# Minibinder design against a Pseudomonadota antibiotic biosynthesis monooxygenase

Target, antibiotic biosynthesis monooxygenase from Pseudomonadota: MTIGVVAKLKIKAGHEKEFETVFGELQAAVRANEPGTKQYDLFRSKTDPQTYVVMEQYADAAALDAHRKMPHMAATGPKLMPLLDGAPVIEASDKIS

Starting binder: MSAEEFYLMIKRAAEEALKEAKKLGLTSKEALYEYGEKAYREFRKKHGEDAADWFMYIYLDLMI

Computed backbone of the complex, before any changes:
């Protein structure tokens, strides 16, 4: 069953462009190396320019587990970590239709 | 410690926290979230806000 994930992240003021650049690198690696990751897209809040939403879809639980283990996740995490402004909010959902 | 090694330490800490919560019999998303918030506050004391925010991100991701 396809799994949808929405992650809401607040980025430190003034670091928005750096975050977008690093995320773009991660996104490219995900799209090139993760056939089980069906969506991995970045959206910026229309009301708070420091807030972003990542919209993700995984073919199944195994695809989600595989995503977590990819070398590009470990390579990119250290670049993203200092850019966060507070704990993120994450919601997972089963795809119904 | 390199940035990558520090990141992996945070990831392992988040994995262990969730494993511990489940070992304690916490199964609802609410209970796992509350456990994670407590662990976040302790992690923040030891490692600072940036590391703790990332800890919580990984913990919440793993709860999926």
């Amino acid at each position: 069953m396809t799994i949808g994930v929405v992650a809401k992240l607040k980025i430190k003021a003034g670091h928005e462009k750096e975050f977008e650049t690093v995320f773009g690198e991660l996104q490219a690696a995900v799209r090139a190396n993760e056939p089980g990751t069906k969506q991995y897209d970045l959206f910026r809040s229309k009301t708070d320019p420091q807030t972003y939403v990542v919209m993700e879809q995984y073919a199944d639980a195994a695809a989600l587990d595989a995503h977590r283990k990819m070398p590009h996740m470990a390579a990119t995490g250290p670049k993203l970590m200092p850019l966060l402004d507070g704990a993120p909010v994450i919601e997972a959902s089963d795809k119904i239709s | 410690m390199s940035a990558e090694e520090f990141y992996l330490m945070i990831k392992r800490a988040a994995e262990e926290a969730l494993k511990e919560a489940k070992k304690l019999g916490l199964t609802s998303k609410e209970a796992l979230y509350e456990y994670g918030e407590k662990a976040y506050r302790e992690f923040r004391k030891k490692h600072g806000e940036d590391a703790a925010d990332w800890f919580m991100y990984i913990y919440l991701d793993l709860m999926i």

Every structure and outcome here reflects a computer model's view of the interface, and none is a laboratory measurement.

Round 1. A3L and Y7F go into the binder's first helix. Predicted direction of binding: essentially none. In the starting design, A3 rests on target P78 and Y7 lies over target A74, G77 and P78, all in a helix. Both substitutions add hydrophobic character, but the variant cannot be placed reliably, so its contacts offer no explanation. The starting design remains the current lead.

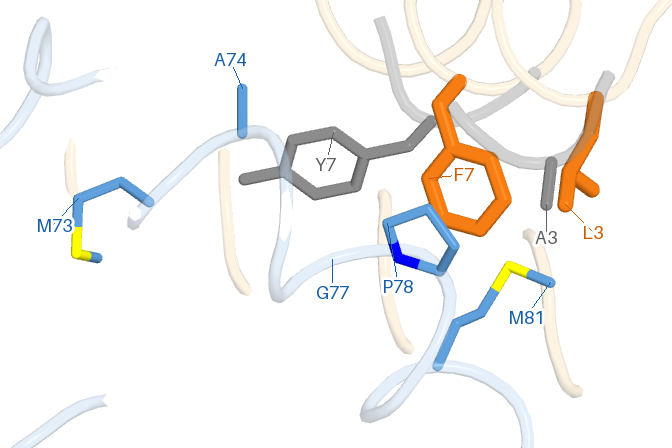
Y7F and A3L near target A74, G77, P78 and M81, with old side chains in gray, new ones in orange and target residues in blue. Dashes in these pictures mark polar contacts in a single prediction; the text goes by what most predictions agree on, which may be fewer bonds.

Round 2. Here is what D61R, in the third helix, does to this binder: it raises predicted affinity greatly. The aspartate forms a salt bridge with target R68. The arginine instead reaches the target's strands, where it pairs with E56, hydrogen-bonds to Y58 and lies against I90, while its backbone still bonds to R68. Binder Y40 also gains contact with target A87, and binder L62 leaves R68. A long side chain with a positive tip probably suits this site because it can cross a nonpolar surface and still meet the acid. D61R is carried forward.

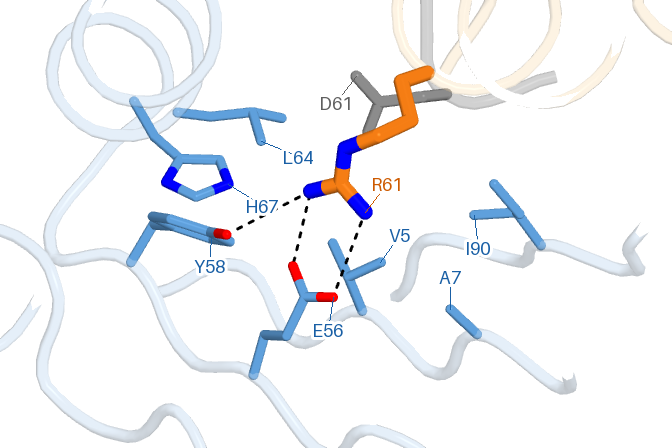
D61R with target E56, Y58, H67 and I90.

Round 3. For Y57R, also in the third helix, predicted binding is much lower. In the current lead, the tyrosine ring covers target P88 and I90, where a loop runs into a strand. With arginine there, the binder has no dependable placement. The likely cost is the loss of a broad ring from a nonpolar patch that offers a charge little in return. Y57 stays.

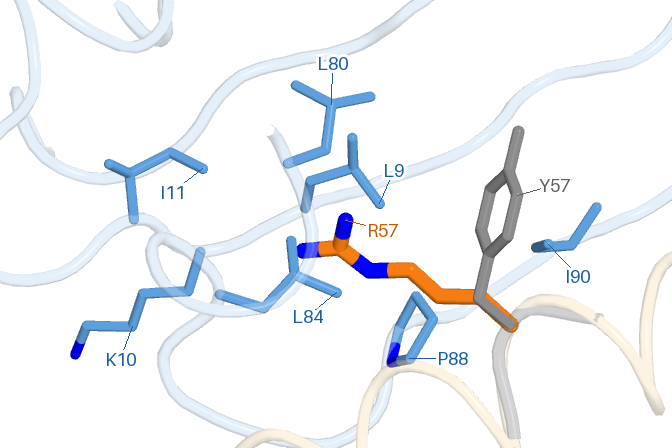
Y57R, laid onto the earlier design's pose, with target L9, P88 and I90.

Round 4. R61F is paired with I64L, at the binder's C-terminus. Predicted direction of binding: downward. F61 touches target L64, H67, R68 and I90 and keeps the backbone hydrogen bond, but cannot bond to E56 or Y58. The binder's new leucine retains target V5 and A92 and adds I90 and E91. The added packing apparently fails to repay the lost polar bonds, although the two substitutions cannot be judged separately. Neither is kept.

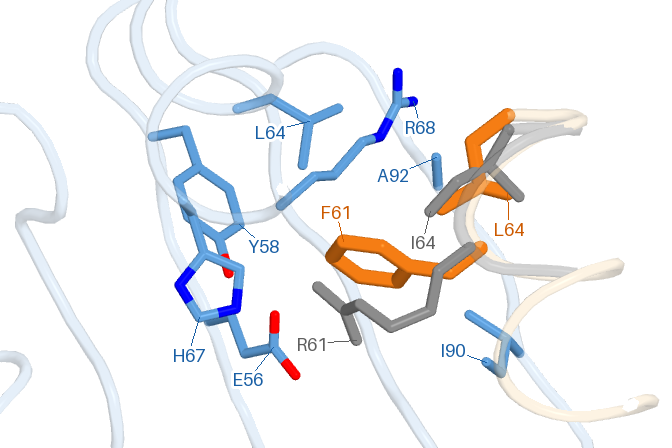
R61F and I64L with target E56, Y58, H67, R68, I90 and A92.

Round 5. Together, R61I and I64E lower the predicted affinity sharply. The model finds no convincing arrangement for the complex. Isoleucine cannot reproduce the bonds from R61 to target E56 and Y58, and glutamate brings a charge to a position that had rested on nonpolar target V5 and A92. Either could be responsible, and the current lead is unchanged.

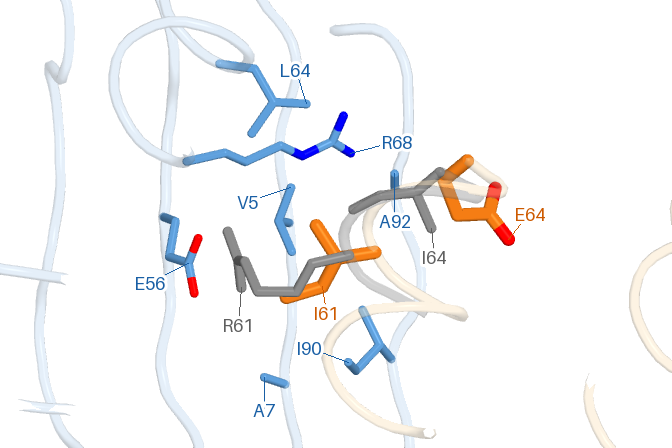
R61I and I64E with target V5, E56, R68, I90 and A92.

Round 6. For Y7E with M56G, predicted binding is far lower. In the current lead, Y7 in the first helix covers target G77 and P78, and M56 in the third touches target A87. The variant's position is too uncertain to read. Both substitutions remove nonpolar surface, and glycine also tends to destabilize a helix, so the loss has several plausible sources. Both are discarded.

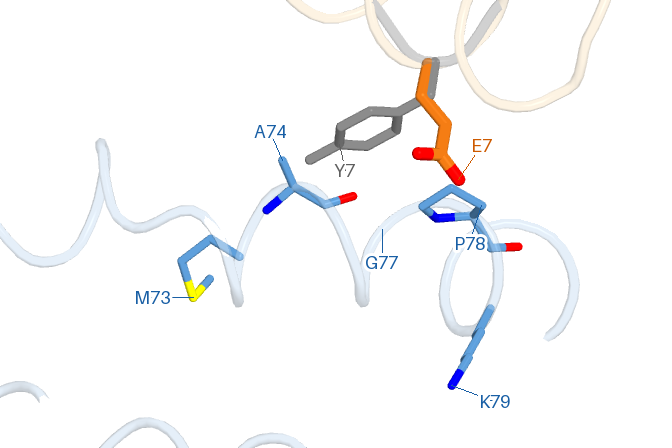
Y7E, laid onto the earlier design's pose, with target A74, G77 and P78.

Round 7. D50N changes a residue in the third helix. Predicted direction of binding: upward. The aspartate's salt bridge with target K12 becomes a neutral hydrogen bond, and contact with target P82 persists. The contacts alone do not explain the gain. One possibility is that an amide is cheaper than a carboxylate to shield from water beside a proline. D50N joins the current lead.

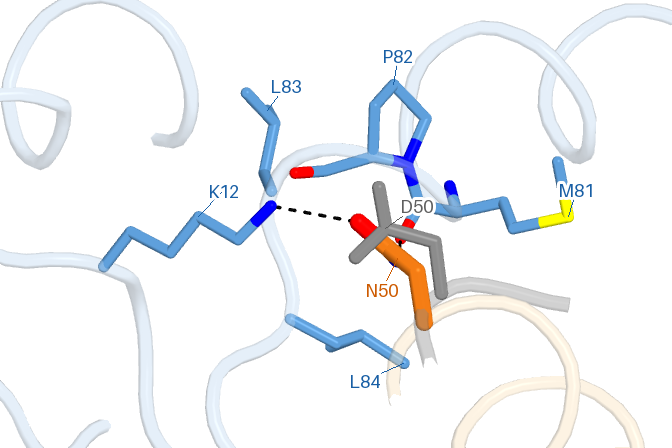
D50N with target K12, M81 and P82.

Round 8. The third-helix pair N50Y and Y57V cuts predicted affinity steeply. Beforehand, N50 bonds to target K12 and touches P82, while Y57 spans target L9, P88 and I90; afterward, no trustworthy pose emerges. Valine is hydrophobic but short, so it may leave that patch uncovered. This would agree with round 3, though the bulky tyrosine at 50 could also contribute. The pair is dropped.

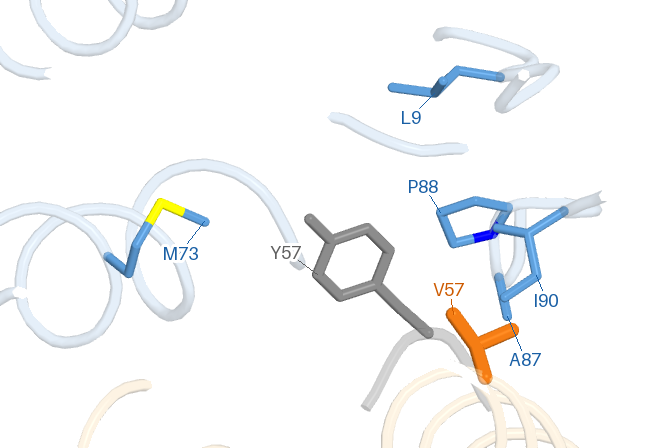
Y57V with target L9, P88 and I90.

Round 9. For N50D with R61A, predicted binding is much lower. The binder's placement again becomes uncertain. N50D restores the aspartate that round 7 replaced to advantage, and alanine is too short and nonpolar to take over the contacts of R61 with target E56, Y58 and I90. Since the round 2 design docks with D50, suspicion falls mainly on R61A, though it is not tested alone. Neither is retained.

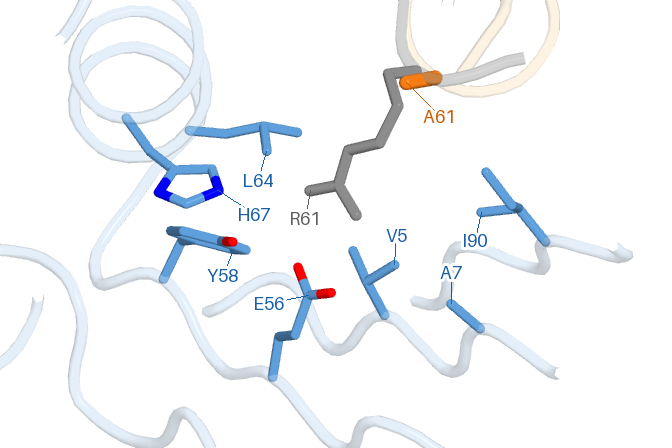
R61A with target E56, Y58 and I90.

Round 10. L60Y and L62E flank R61 in the third helix. Predicted direction of binding: steeply downward. Tyrosine touches target I90 as leucine does, and E62, like L62, only grazes target R68, forming no salt bridge. Elsewhere, binder Y40 loses target A87 and binder M56 loses target P88. The helix may sit less snugly, but these small differences hardly account for so large a drop. The current lead stands.

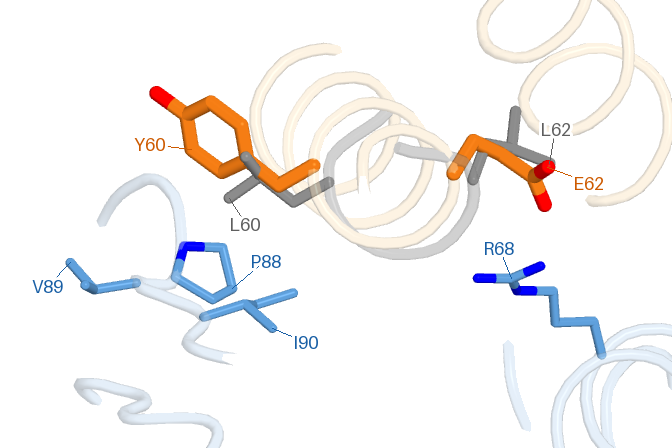
L60Y and L62E with target R68, P88 and I90.

Round 11. A3D in the first helix and L60K in the third together raise predicted affinity. A3 has no steady contact in the current lead, whereas D3 meets target P82. K60 keeps the contact with target I90 and adds a hydrogen bond to its backbone, as suits a nonpolar stem with a polar tip.

The binder also shifts: its E4, Y7 and W54 gain target P78, M81 and G86, respectively. Its Y40 and D53 let go of target A87 and L84, and N50 loses its bond to target K12. The benefit may lie in this new seating, and cannot be assigned to one substitution. Both are carried forward.

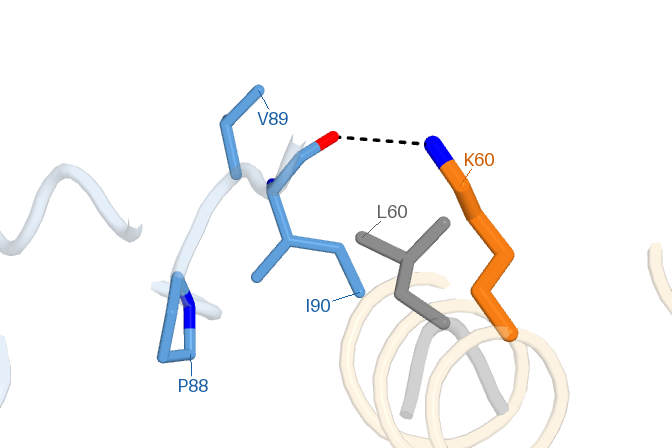
L60K with target P88, V89 and I90.

Round 12. For R61G, predicted binding is far lower. The backbone hydrogen bond to target R68 survives, but the salt bridge with target E56 goes, and neighboring K60 loses its hold on target I90. This single substitution indicates that the backbone bond is not enough. The arginine side chain appears to anchor this end of the helix, and glycine's flexibility may add to the loss. R61 stays.

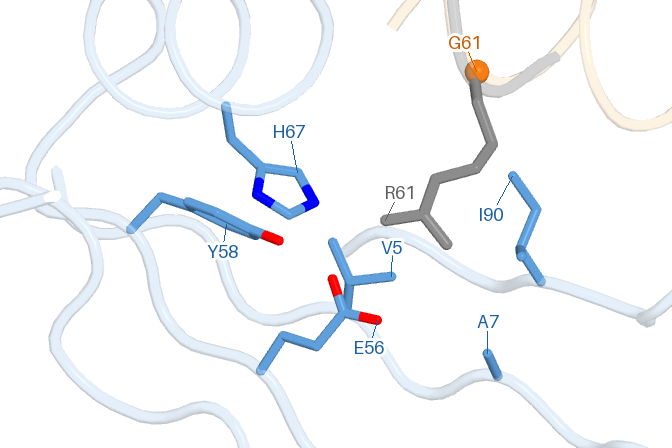
R61G with target E56, Y58 and I90.

Round 13. T27K lies in a binder loop and E30K in the second helix. Predicted direction of binding: no appreciable change. Neither position makes lasting contact with the target, before or after. Extra positive charge away from the interface seems to count for little, and the pair is not adopted.

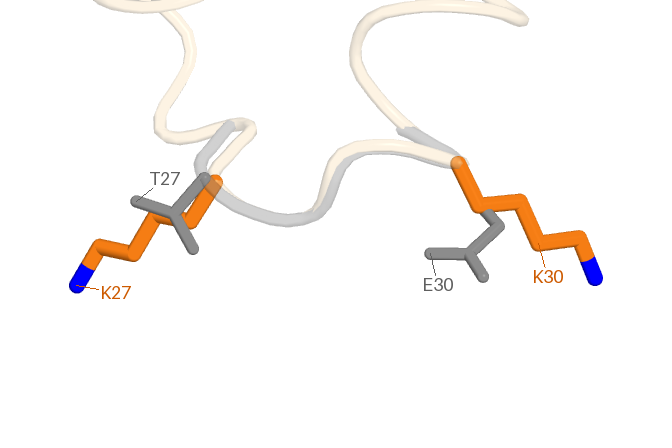
T27K and E30K, with no target residue near enough to be drawn.

Round 14. At the binder's C-terminus, I64Q lowers predicted affinity. Glutamine touches the same target residues as isoleucine, L64 and A92, but the backbone of binder R61 no longer bonds to target R68. A polar amide is probably a poorer match for these aliphatic neighbors and may let the helix end loosen. The isoleucine is kept.

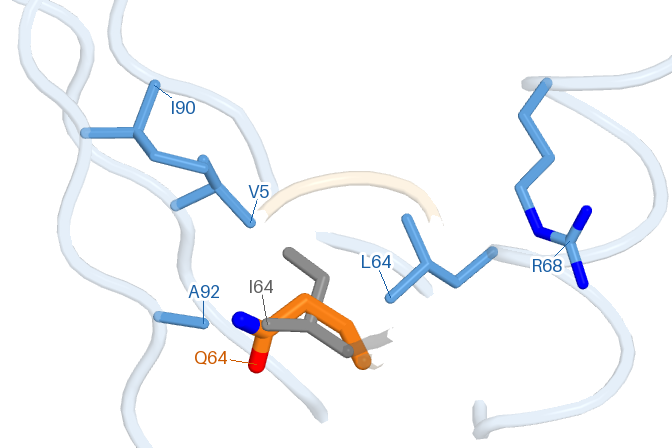
I64Q with target V5, L64, R68 and A92.

Round 15. For D3N with E4L, both in the first helix, predicted binding is lower. Position 3 trades target P82 for a glancing contact with P78, and position 4 moves from P78 to A74. As the pose shifts, binder Y7 exchanges target M81 for A74, binder I10 reaches M81, and N50 bonds to the M81 backbone. Binder W54 loses target G86 and A87. Partly undoing the seating from round 11 may explain the decline, and neither substitution is kept.

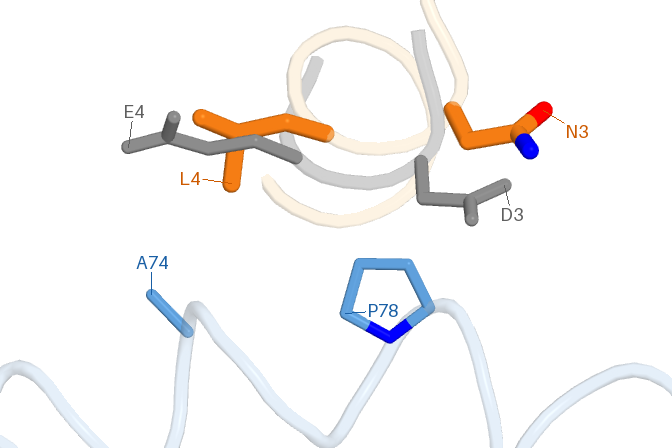
E4L and D3N with target A74 and P78, the old binder laid onto the new pose.

Round 16. D3L is combined with R61F. Predicted direction of binding: sharply downward. L3 keeps target P82 and adds M81. F61 lies against target H67, R68 and I90, but lacks both the E56 salt bridge and the backbone bond to R68. As in round 4, more nonpolar contact does not seem to replace the charge pair, although D3L may share the blame. The current lead holds.

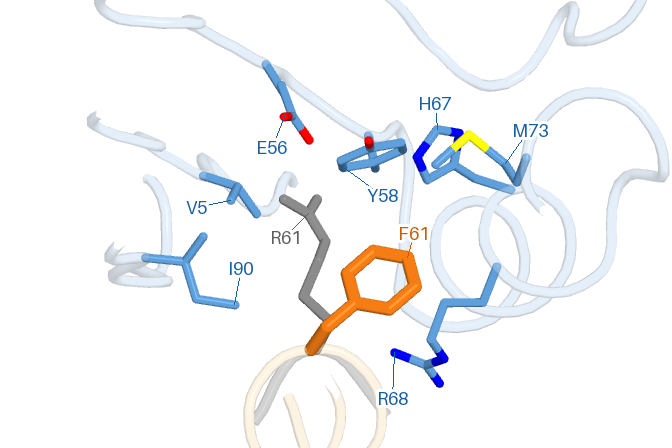
R61F with target E56, H67, R68 and I90.

Round 17. The first-helix pair F6L and L8F raises predicted affinity. L6 keeps the contact that F6 makes with target M81. L8 has no regular partner, whereas F8 reaches target A74 and P78, whose compact nonpolar side chains suit a flat ring. K60 loses its hydrogen bond to the backbone of target I90, so that bond appears dispensable. The new ring contact is a plausible source of the gain, but F6L may help too. Both enter the current lead.

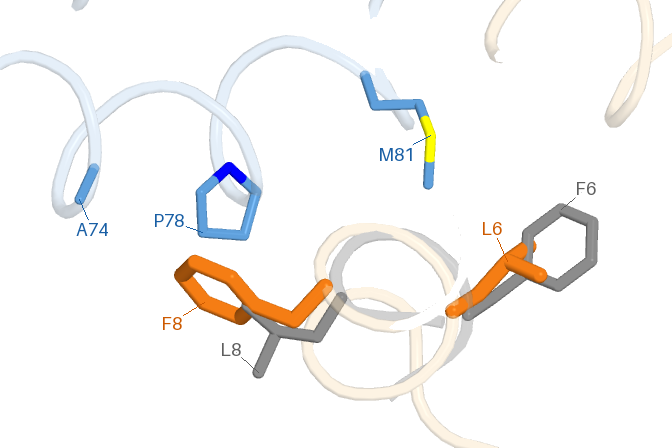
F6L and L8F with target A74, P78 and M81.

Round 18. For I64Q, now on this newer background, predicted binding is lower. Isoleucine touches target L64 and A92, while glutamine retains only A92. The contact lost differs from that in round 14, but the shared outcome suggests a preference for a hydrophobic side chain at the binder's end. I64 stays.

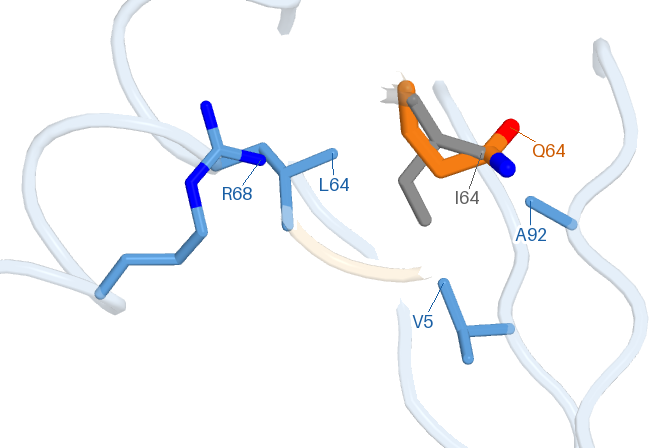
I64Q with target V5, L64, R68 and A92.

Round 19. Y7R alters the first helix. Predicted direction of binding: far downward. Arginine keeps target P78 and M81 but loses G77, and the binder shifts. Its D3, E4 and F8 lose target P82, P78 and A74, respectively. Hydrogen bonds from binder Y33 and N50 to the backbones of target I90 and M81, and a contact from binder Y40 to target A87, do not compensate. A ring lying flat over the glycine probably helps seat the whole helix. Y7 is retained.

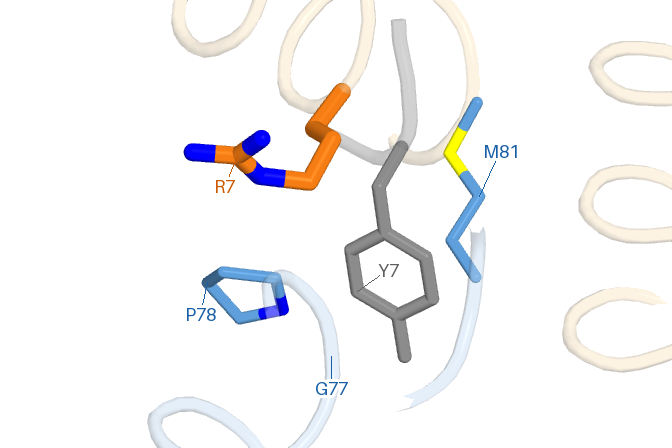
Y7R with target G77, P78 and M81.

The best design overall comes from round 17 and carries A3D, F6L, L8F, D50N, L60K and D61R. Its interface is modelled with confidence, and it is predicted to bind far better than the starting design.

Final binder: MSDEELYFMIKRAAEEALKEAKKLGLTSKEALYEYGEKAYREFRKKHGENAADWFMYIYKRLMI

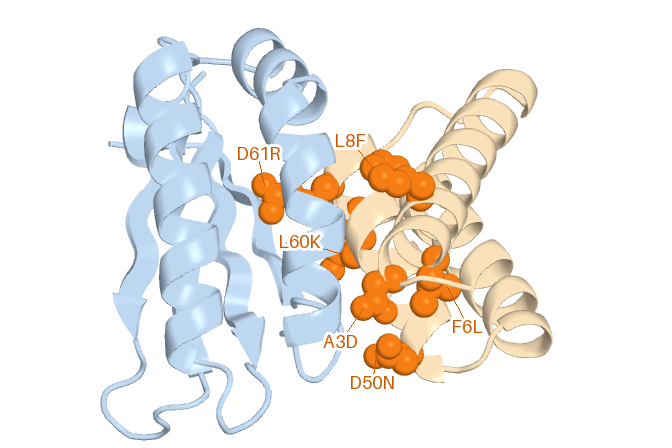
The whole final complex, with the target in pale blue, the binder in pale orange and the side chains that differ from the start as orange spheres.

Against this target, the predictions favor nonpolar coverage anchored by a well-placed charge. Binder position 61 wants arginine, long enough to pair with target E56. Position 57 favors a broad ring over target P88 and I90, and position 64 a hydrophobic residue such as isoleucine against target L64 and A92. W54, never varied, covers target M81, L84 and G86 through P88.

In the first helix, the predictions favor Y7 over target G77, P78 and M81, together with L6 on M81 and F8 on A74 and P78. D3 beside target P82 and K60 against target I90 are supported only as a pair, and E4 rests on target P78. Asparagine is preferred to aspartate at 50, although that position has no steady contact in the final model.

The predictions argue against arginine in place of the tyrosines at 7 or 57, glutamine at 64, and small or purely nonpolar residues at 61. Added positive charge at the outlying positions 27 and 30 brings no expected benefit.